Biochemist: A tryptophan lying between two cysteines is the landmark of this site. The target is a Spermatogenesis-associated protein 20-like TRX domain-containing protein from Campylobacterota: MKFILMLFLLSEMIFGAELKWPCDYSKALLTAKKEHKLVYVLIVSDTCRWCEKFENTTLQNKKIKERVNQEFVTVLLSRDRHFIPKGFKVSPVPRHYFVDAEGNILYSSLGYRDEELFDSFMDNAQENYIKLKDQNDETSTNK

The starting binder is an antibody Fv: VH: QITLKESGPTLVKPTQTLTLTCTVSGFSVKYYGVHWIRQPPGKALEWLGVIKQLGPNRYNAAFMSRLTITKDNSKNQVVLTMNNMDPVDTATYYCARDMSVYRALDYWGQGTLVTVSS VL: DIQMTQSPSSLSASVGDRVTITCKASQDVNFPVAWYQQKPGKAPKLLIYDTDDRHTGVPDRFSGSGYGTDFTFTISSLQPEDIATYFCQQEYGLPFTFGQGTKLEIK

This is the structural model for those sequences.
Amino acid sequence: MKFILMLFLLSEMIFGAELKWPCDYSKALLTAKKEHKLVYVLIVSDTCRWCEKFENTTLQNKKIKERVNQEFVTVLLSRDRHFIPKGFKVSPVPRHYFVDAEGNILYSSLGYRDEELFDSFMDNAQENYIKLKDQNDETSTNK
Amino acid sequence: QITLKESGPTLVKPTQTLTLTCTVSGFSVKYYGVHWIRQPPGKALEWLGVIKQLGPNRYNAAFMSRLTITKDNSKNQVVLTMNNMDPVDTATYYCARDMSVYRALDYWGQGTLVTVSS
Amino acid sequence: DIQMTQSPSSLSASVGDRVTITCKASQDVNFPVAWYQQKPGKAPKLLIYDTDDRHTGVPDRFSGSGYGTDFTFTISSLQPEDIATYFCQQEYGLPFTFGQGTKLEIK
Repeated sequence: MKFILMLFLLSEMIFGAELKWPCDYSKALLTAKKEHKLVYVLIVSDTCRWCEKFENTTLQNKKIKERVNQEFVTVLLSRDRHFIPKGFKVSPVPRHYFVDAEGNILYSSLGYRDEELFDSFMDNAQENYIKLKDQNDETSTNK
Repeated sequence: QITLKESGPTLVKPTQTLTLTCTVSGFSVKYYGVHWIRQPPGKALEWLGVIKQLGPNRYNAAFMSRLTITKDNSKNQVVLTMNNMDPVDTATYYCARDMSVYRALDYWGQGTLVTVSS
Repeated sequence: DIQMTQSPSSLSASVGDRVTITCKASQDVNFPVAWYQQKPGKAPKLLIYDTDDRHTGVPDRFSGSGYGTDFTFTISSLQPEDIATYFCQQEYGLPFTFGQGTKLEIK
């Protein structure tokens, strides 16, 4: 009984996405607003070898995993299985979208990237977010 | 209107240090990355490096030991410093703006020819 | 370093012709390739980024395609003002590297 229950619990965890990322973009935006984070959307297909490589190498790097989860609410969308929000391209894959909690695209790119370049994507998203916030603050300060 | 303009010496002697200044208008170097690229006569463009708002500068490994990129946000300027110049470093040097949301170099300066000879 | 090799190195075509230029990467660069136009004595101008996206203000006669190692730039109907050198750039890995260029002339 206990062994069967343990296998059932492990089986449920395994049936989730390998990365255990949610697939609900609208909920991710709400979570990002609540937690004061940005959103990283990874768009893949179910038969994409470059997507598998990215998920199994770059996103498994300890430093990358820690940073992406600290700074972003993460979403994995399969163009074959999930609803893809308007404004996101679905081909070719993998596609990277970084958005603010309001859904504004801060940075986007395409293709497999190693740790160094993916780390720079996160920098680009944060830079554009700072630019956006500074422009909004300047507008408010000027009246 | 977005512009970039390279300025500095057009002639340097071997072993001297080259300093080029990129002065920009229509955007702030506070928020946009600026790249340096050069083109030796009759050869392909060579990427030298980039300075961005966040993260470390990135340099082409072939030049990293003698190359420094700095910036002054208040003057809207980016400065390339390249030590120990050699005649093979003769090239047209360009600065270019990093396209913020998508990767690419969307605006370039006109370039400045730097000749290295004794 | 990733080498980008363009073909042809020069090309002559007539107004109205379809022009095709290719870039081959020395390794799989997946997708992020840009295309630039440079006229004599002028700054390079970005035409295409991310292989197939036109930069703002670029006419729709310019297009790009490709994946992996083989990338194509196309002018669907050549115009007189399209005389220039065209070159590709991979943005997949550091250092970013450029093709050697293709000089396009009108017959």

Numbering is sequential along each chain. H: and L: mark the heavy and light chains, and target residues have no prefix.

Structural biologist: Every structure and outcome here comes from a computer prediction, and none is measured.

Biochemist: What does H:Arg58Lys/H:Asp98Glu/H:Val101Ile do?

Structural biologist: Predicted binding is greatly improved, making this the best design so far. The substituted residues hardly explain it. H:Lys58 loses the arginine's salt bridge to Glu116, H:Glu98 only grazes Asn124, and H:Ile101 loses the valine's backbone hydrogen bond with Ser108. Elsewhere, H:Tyr102 now rests against Ser108 and L:Asp50 gains a salt bridge to Lys89, so the benefit may be indirect.

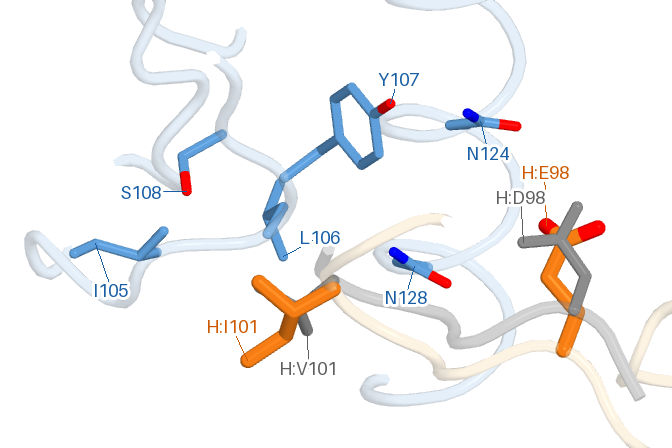
H:Val101Ile and H:Asp98Glu near Ser108 and Asn124, with old side chains gray, new ones orange and target residues blue. Each close-up shows one of several predicted models, with close polar atoms joined by dashes; the text goes by what most predictions agree on, which may be fewer bonds.

Biochemist: And adding H:Arg103Ile/L:Asn30Val/L:Glu91Leu?

Structural biologist: Computed binding drops sharply, and the variant cannot be placed reliably. Beforehand, H:Arg103 hydrogen-bonds to Ser120, L:Asn30 lies against Trp50 and Gly111, and both L:Asn30 and L:Glu91 make backbone hydrogen bonds with Arg113. Hydrophobic replacements plausibly upset this polar network, though their effects cannot be separated.

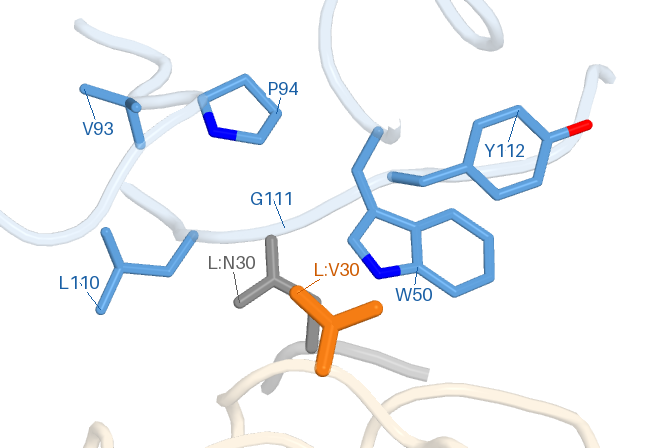
L:Asn30Val beside Trp50 and Gly111.

Biochemist: What about H:Asn57Pro?

Structural biologist: The modelled interaction gets stronger, and the proline is carried forward. Neither residue at this CDR-H2 position keeps in touch with the target, so contacts give no explanation. Proline restricts the backbone and might steady the loop.

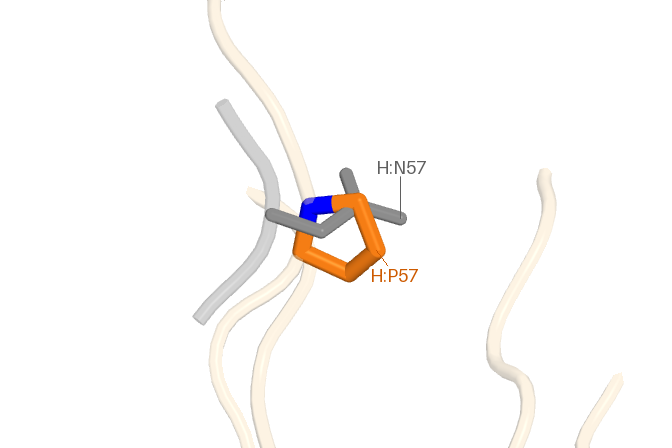
H:Asn57Pro, with no target residue close enough to draw.

Biochemist: How does L:Phe31Val fare?

Structural biologist: Predicted binding is essentially unchanged, so phenylalanine stays. Its ring in CDR-L1 only brushes Leu110 and Arg113, and valine still brushes Leu110. L:Tyr92 gains a hydrogen bond to the Tyr112 backbone while L:Asn30 loses contact with Gly111. The ring seems to contribute little.

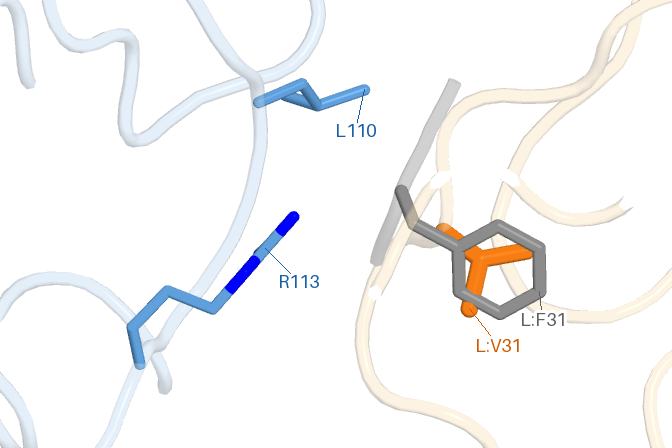
L:Phe31Val near Leu110 and Arg113.

Biochemist: What happens with H:Ile101Val/H:Tyr102Asn/H:Ala104Val in CDR-H3?

Structural biologist: Computed binding goes up, and this becomes the best design so far. H:Ile101 by now lies against Ile105 and Tyr107 and pairs its backbone with Ser108; returning to valine keeps just the pairing. H:Asn102 hydrogen-bonds to the Ser108 backbone, where tyrosine simply leans on that residue. Position 104 has no lasting contact either way. Hydrogen bonding may suit this strand better than bulk, but no substitution is isolated.

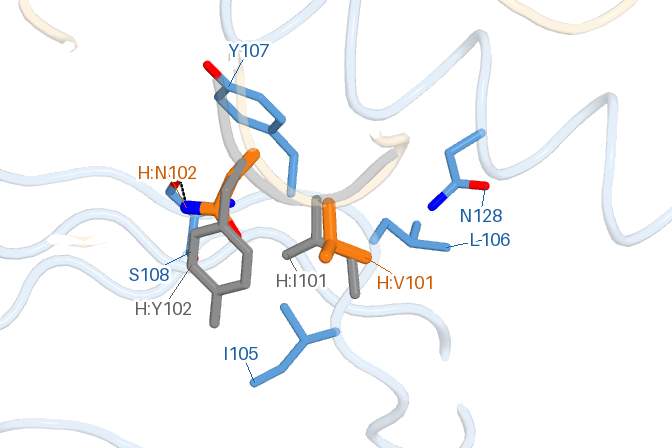
H:Ile101Val and H:Tyr102Asn alongside Ile105, Tyr107 and Ser108.

Biochemist: And H:Tyr32Leu/H:Gln53Arg/H:Lys58Gln?

Structural biologist: The modelled interaction gets much weaker. H:Leu32 still touches Lys131 but cannot make the tyrosine's hydrogen bond. H:Arg53 keeps the glutamine's contact with Glu127 and adds a salt bridge to Asp134, yet neighbouring H:Leu54 loses its hold on Glu127. Position 58 stays out of steady contact. The losses along this target helix apparently outweigh the gains.

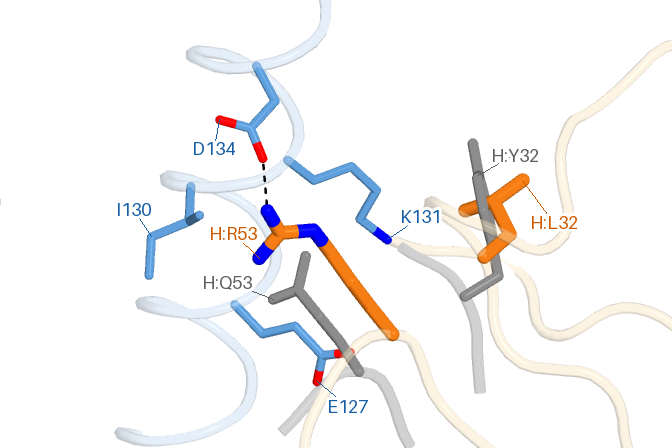
H:Gln53Arg and H:Tyr32Leu with Glu127, Lys131 and Asp134.

Biochemist: What comes of L:Asp53Pro?

Structural biologist: Predicted binding is greatly reduced. The CDR-L2 aspartate forms a salt bridge with Lys89, which uncharged proline scarcely reaches. Heavy-chain hydrogen bonds to Glu127, Lys131 and Asp134 also go, suggesting that the lost charge or a stiffened loop shifts the whole Fv.

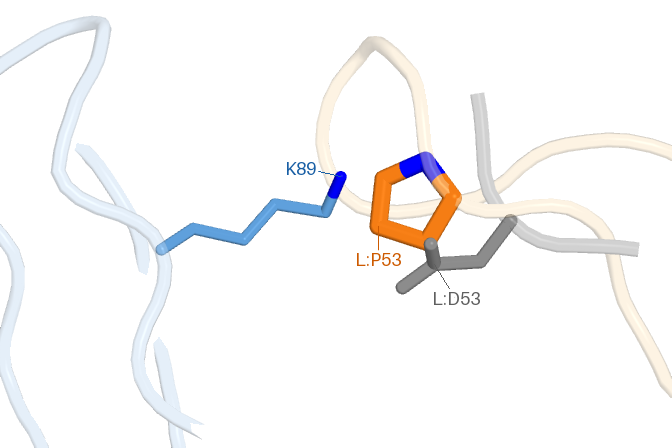
L:Asp53Pro next to Lys89.

Biochemist: How about H:Gln53Arg/H:Ser100Gly/H:Arg103Pro?

Structural biologist: Computed binding goes down a long way. H:Gly100 lacks the serine hydroxyl that bonds to Lys131, and H:Pro103 trades the hydrogen bond to Ser120 for contact with Tyr107 and Phe121. H:Arg53 stays against Glu127 and also reaches Ile130. The added packing may be poor compensation for the polar contacts, and glycine and proline could also reshape CDR-H3.

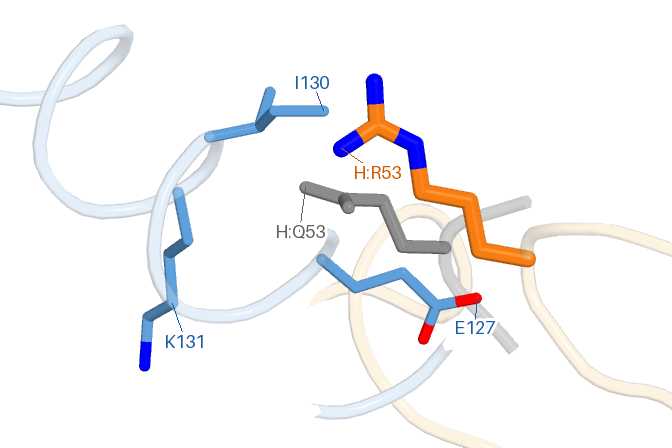
H:Gln53Arg near Glu127, Ile130 and Lys131.

Biochemist: What does L:Pro32Glu do?

Structural biologist: It makes the modelled interaction far weaker, leaving no dependable pose. The proline in CDR-L1 sits against Leu110. A charged, flexible side chain is probably a poor partner for that hydrophobic residue.

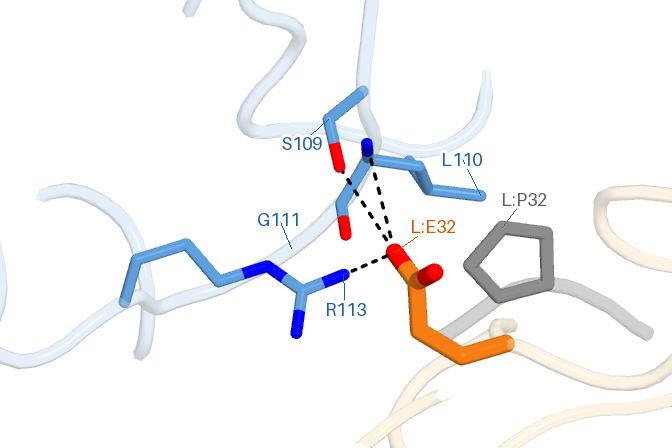
L:Pro32Glu beside Leu110 and Arg113.

Biochemist: And H:Lys52Tyr/H:Asn102Tyr/H:Arg103Pro?

Structural biologist: Predicted binding is much reduced. H:Lys52 in CDR-H2 hydrogen-bonds to Asn124 and forms a salt bridge with Glu127, whereas tyrosine merely rests on Asn124. H:Tyr102 bonds to the backbone of Leu110 in place of Ser108, and H:Pro103 again gives up Ser120 for packing. Any of these exchanges could be costly.

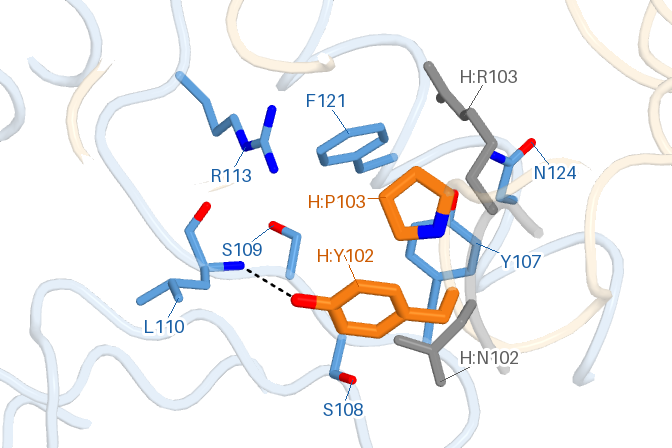
H:Arg103Pro and H:Asn102Tyr with Tyr107, Ser108, Leu110 and Phe121.

Biochemist: Where does L:Asn30His/L:Pro32Gln/L:Glu91Leu land?

Structural biologist: Computed binding falls steeply, and the placement is too uncertain to read new contacts. The original residues meet Trp50, Leu110, Gly111 and Arg113, so the variant probably disturbs much of the light chain's footing at once.

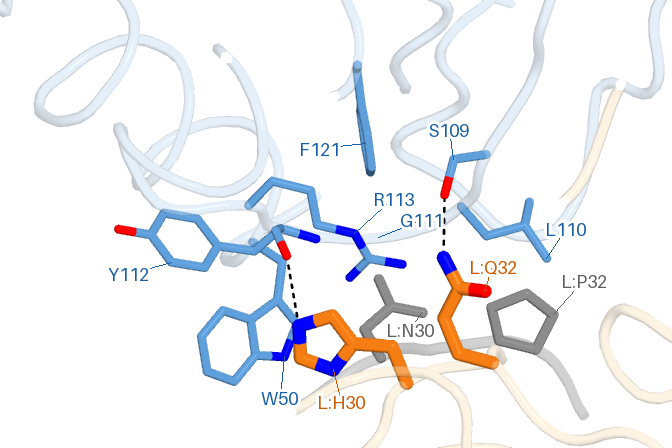
L:Asn30His and L:Pro32Gln near Trp50, Leu110 and Gly111.

Biochemist: What about H:Lys52Tyr alone?

Structural biologist: The modelled interaction gets far weaker, with no trustworthy pose. This substitution is therefore damaging even without the CDR-H3 changes. The likely reason is that lysine's charged amine suits both Glu127 and Asn124, and a bulky neutral ring cannot fill that role.

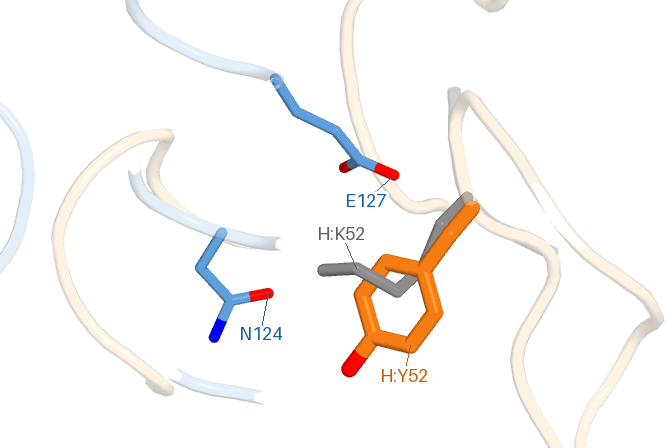
H:Lys52Tyr, laid onto the earlier design's pose, beside Asn124 and Glu127.

Biochemist: How does H:Tyr32Glu/H:Glu98Gln/L:Asp50Trp compare?

Structural biologist: Predicted binding is sharply reduced. H:Glu32 replaces the tyrosine's packing and hydrogen bond to Lys131 with a salt bridge, and H:Gln98 still only grazes Asn124. L:Trp50 lies against Ser108 and Ser109, forfeiting the aspartate's salt bridges to Lys89 and Arg95. The H:Asn102 bond to Ser108 and the L:Pro32 contact with Leu110 also disappear. The tryptophan is a plausible cause, but it is not examined alone.

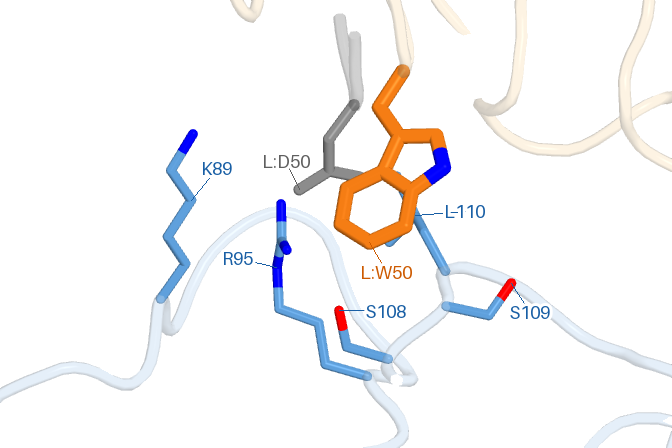
L:Asp50Trp with Lys89, Arg95, Ser108 and Ser109.

Biochemist: And L:Pro32Thr?

Structural biologist: Computed binding goes down heavily, and no reliable pose emerges. Threonine is small and neutral, so charge alone cannot account for the trouble at this position. Proline's fit against Leu110, its constraint on the loop, or both would better explain why the glutamate, glutamine and threonine variants all suffer.

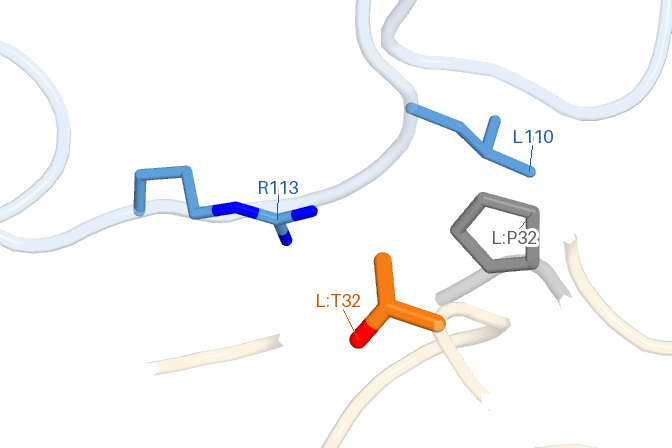
L:Pro32Thr near Leu110 and Arg113.

Biochemist: Which design is best overall?

Structural biologist: The one carrying H:Asn57Pro/H:Arg58Lys/H:Asp98Glu/H:Tyr102Asn/H:Ala104Val, with H:Val101 restored and the light chain unaltered. Its predicted binding is greatly improved over the start, and its interface is modelled with confidence. Its sequence is: VH: QITLKESGPTLVKPTQTLTLTCTVSGFSVKYYGVHWIRQPPGKALEWLGVIKQLGPPKYNAAFMSRLTITKDNSKNQVVLTMNNMDPVDTATYYCAREMSVNRVLDYWGQGTLVTVSS VL: DIQMTQSPSSLSASVGDRVTITCKASQDVNFPVAWYQQKPGKAPKLLIYDTDDRHTGVPDRFSGSGYGTDFTFTISSLQPEDIATYFCQQEYGLPFTFGQGTKLEIK

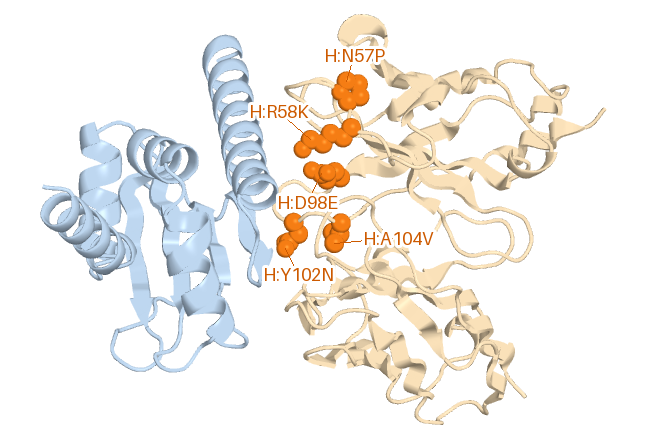
The whole final complex, with the target pale blue, the binder pale orange and side chains that differ from the start as orange spheres.

Biochemist: So what does this target want from a binder?

Structural biologist: Along the helix, the predictions favor polar partners: a positive H:Lys52 for Asn124 and Glu127, hydroxyls on H:Tyr32 and H:Ser100 for Lys131, and H:Arg103 for Ser120. At the strand, they favor compact H:Val101 and H:Asn102 bonding to the Ser108 backbone. Away from the contacts, they prefer a rigid H:Pro57.

In the light chain, they favor acidic L:Asp50, L:Asp52 and L:Asp53 around Lys89, L:Pro32 against Leu110, L:Asn30 against Trp50, and L:Glu91 and L:Tyr92 at Arg113. Among contacting residues, the case is clearest for H:Lys52, L:Pro32 and L:Asp53, each substituted alone; the rest depend on grouped substitutions or modelled contacts. The predictions argue against replacing L:Pro32, removing the charges that face Glu127 and Lys89, or trading polar contacts for hydrophobic bulk.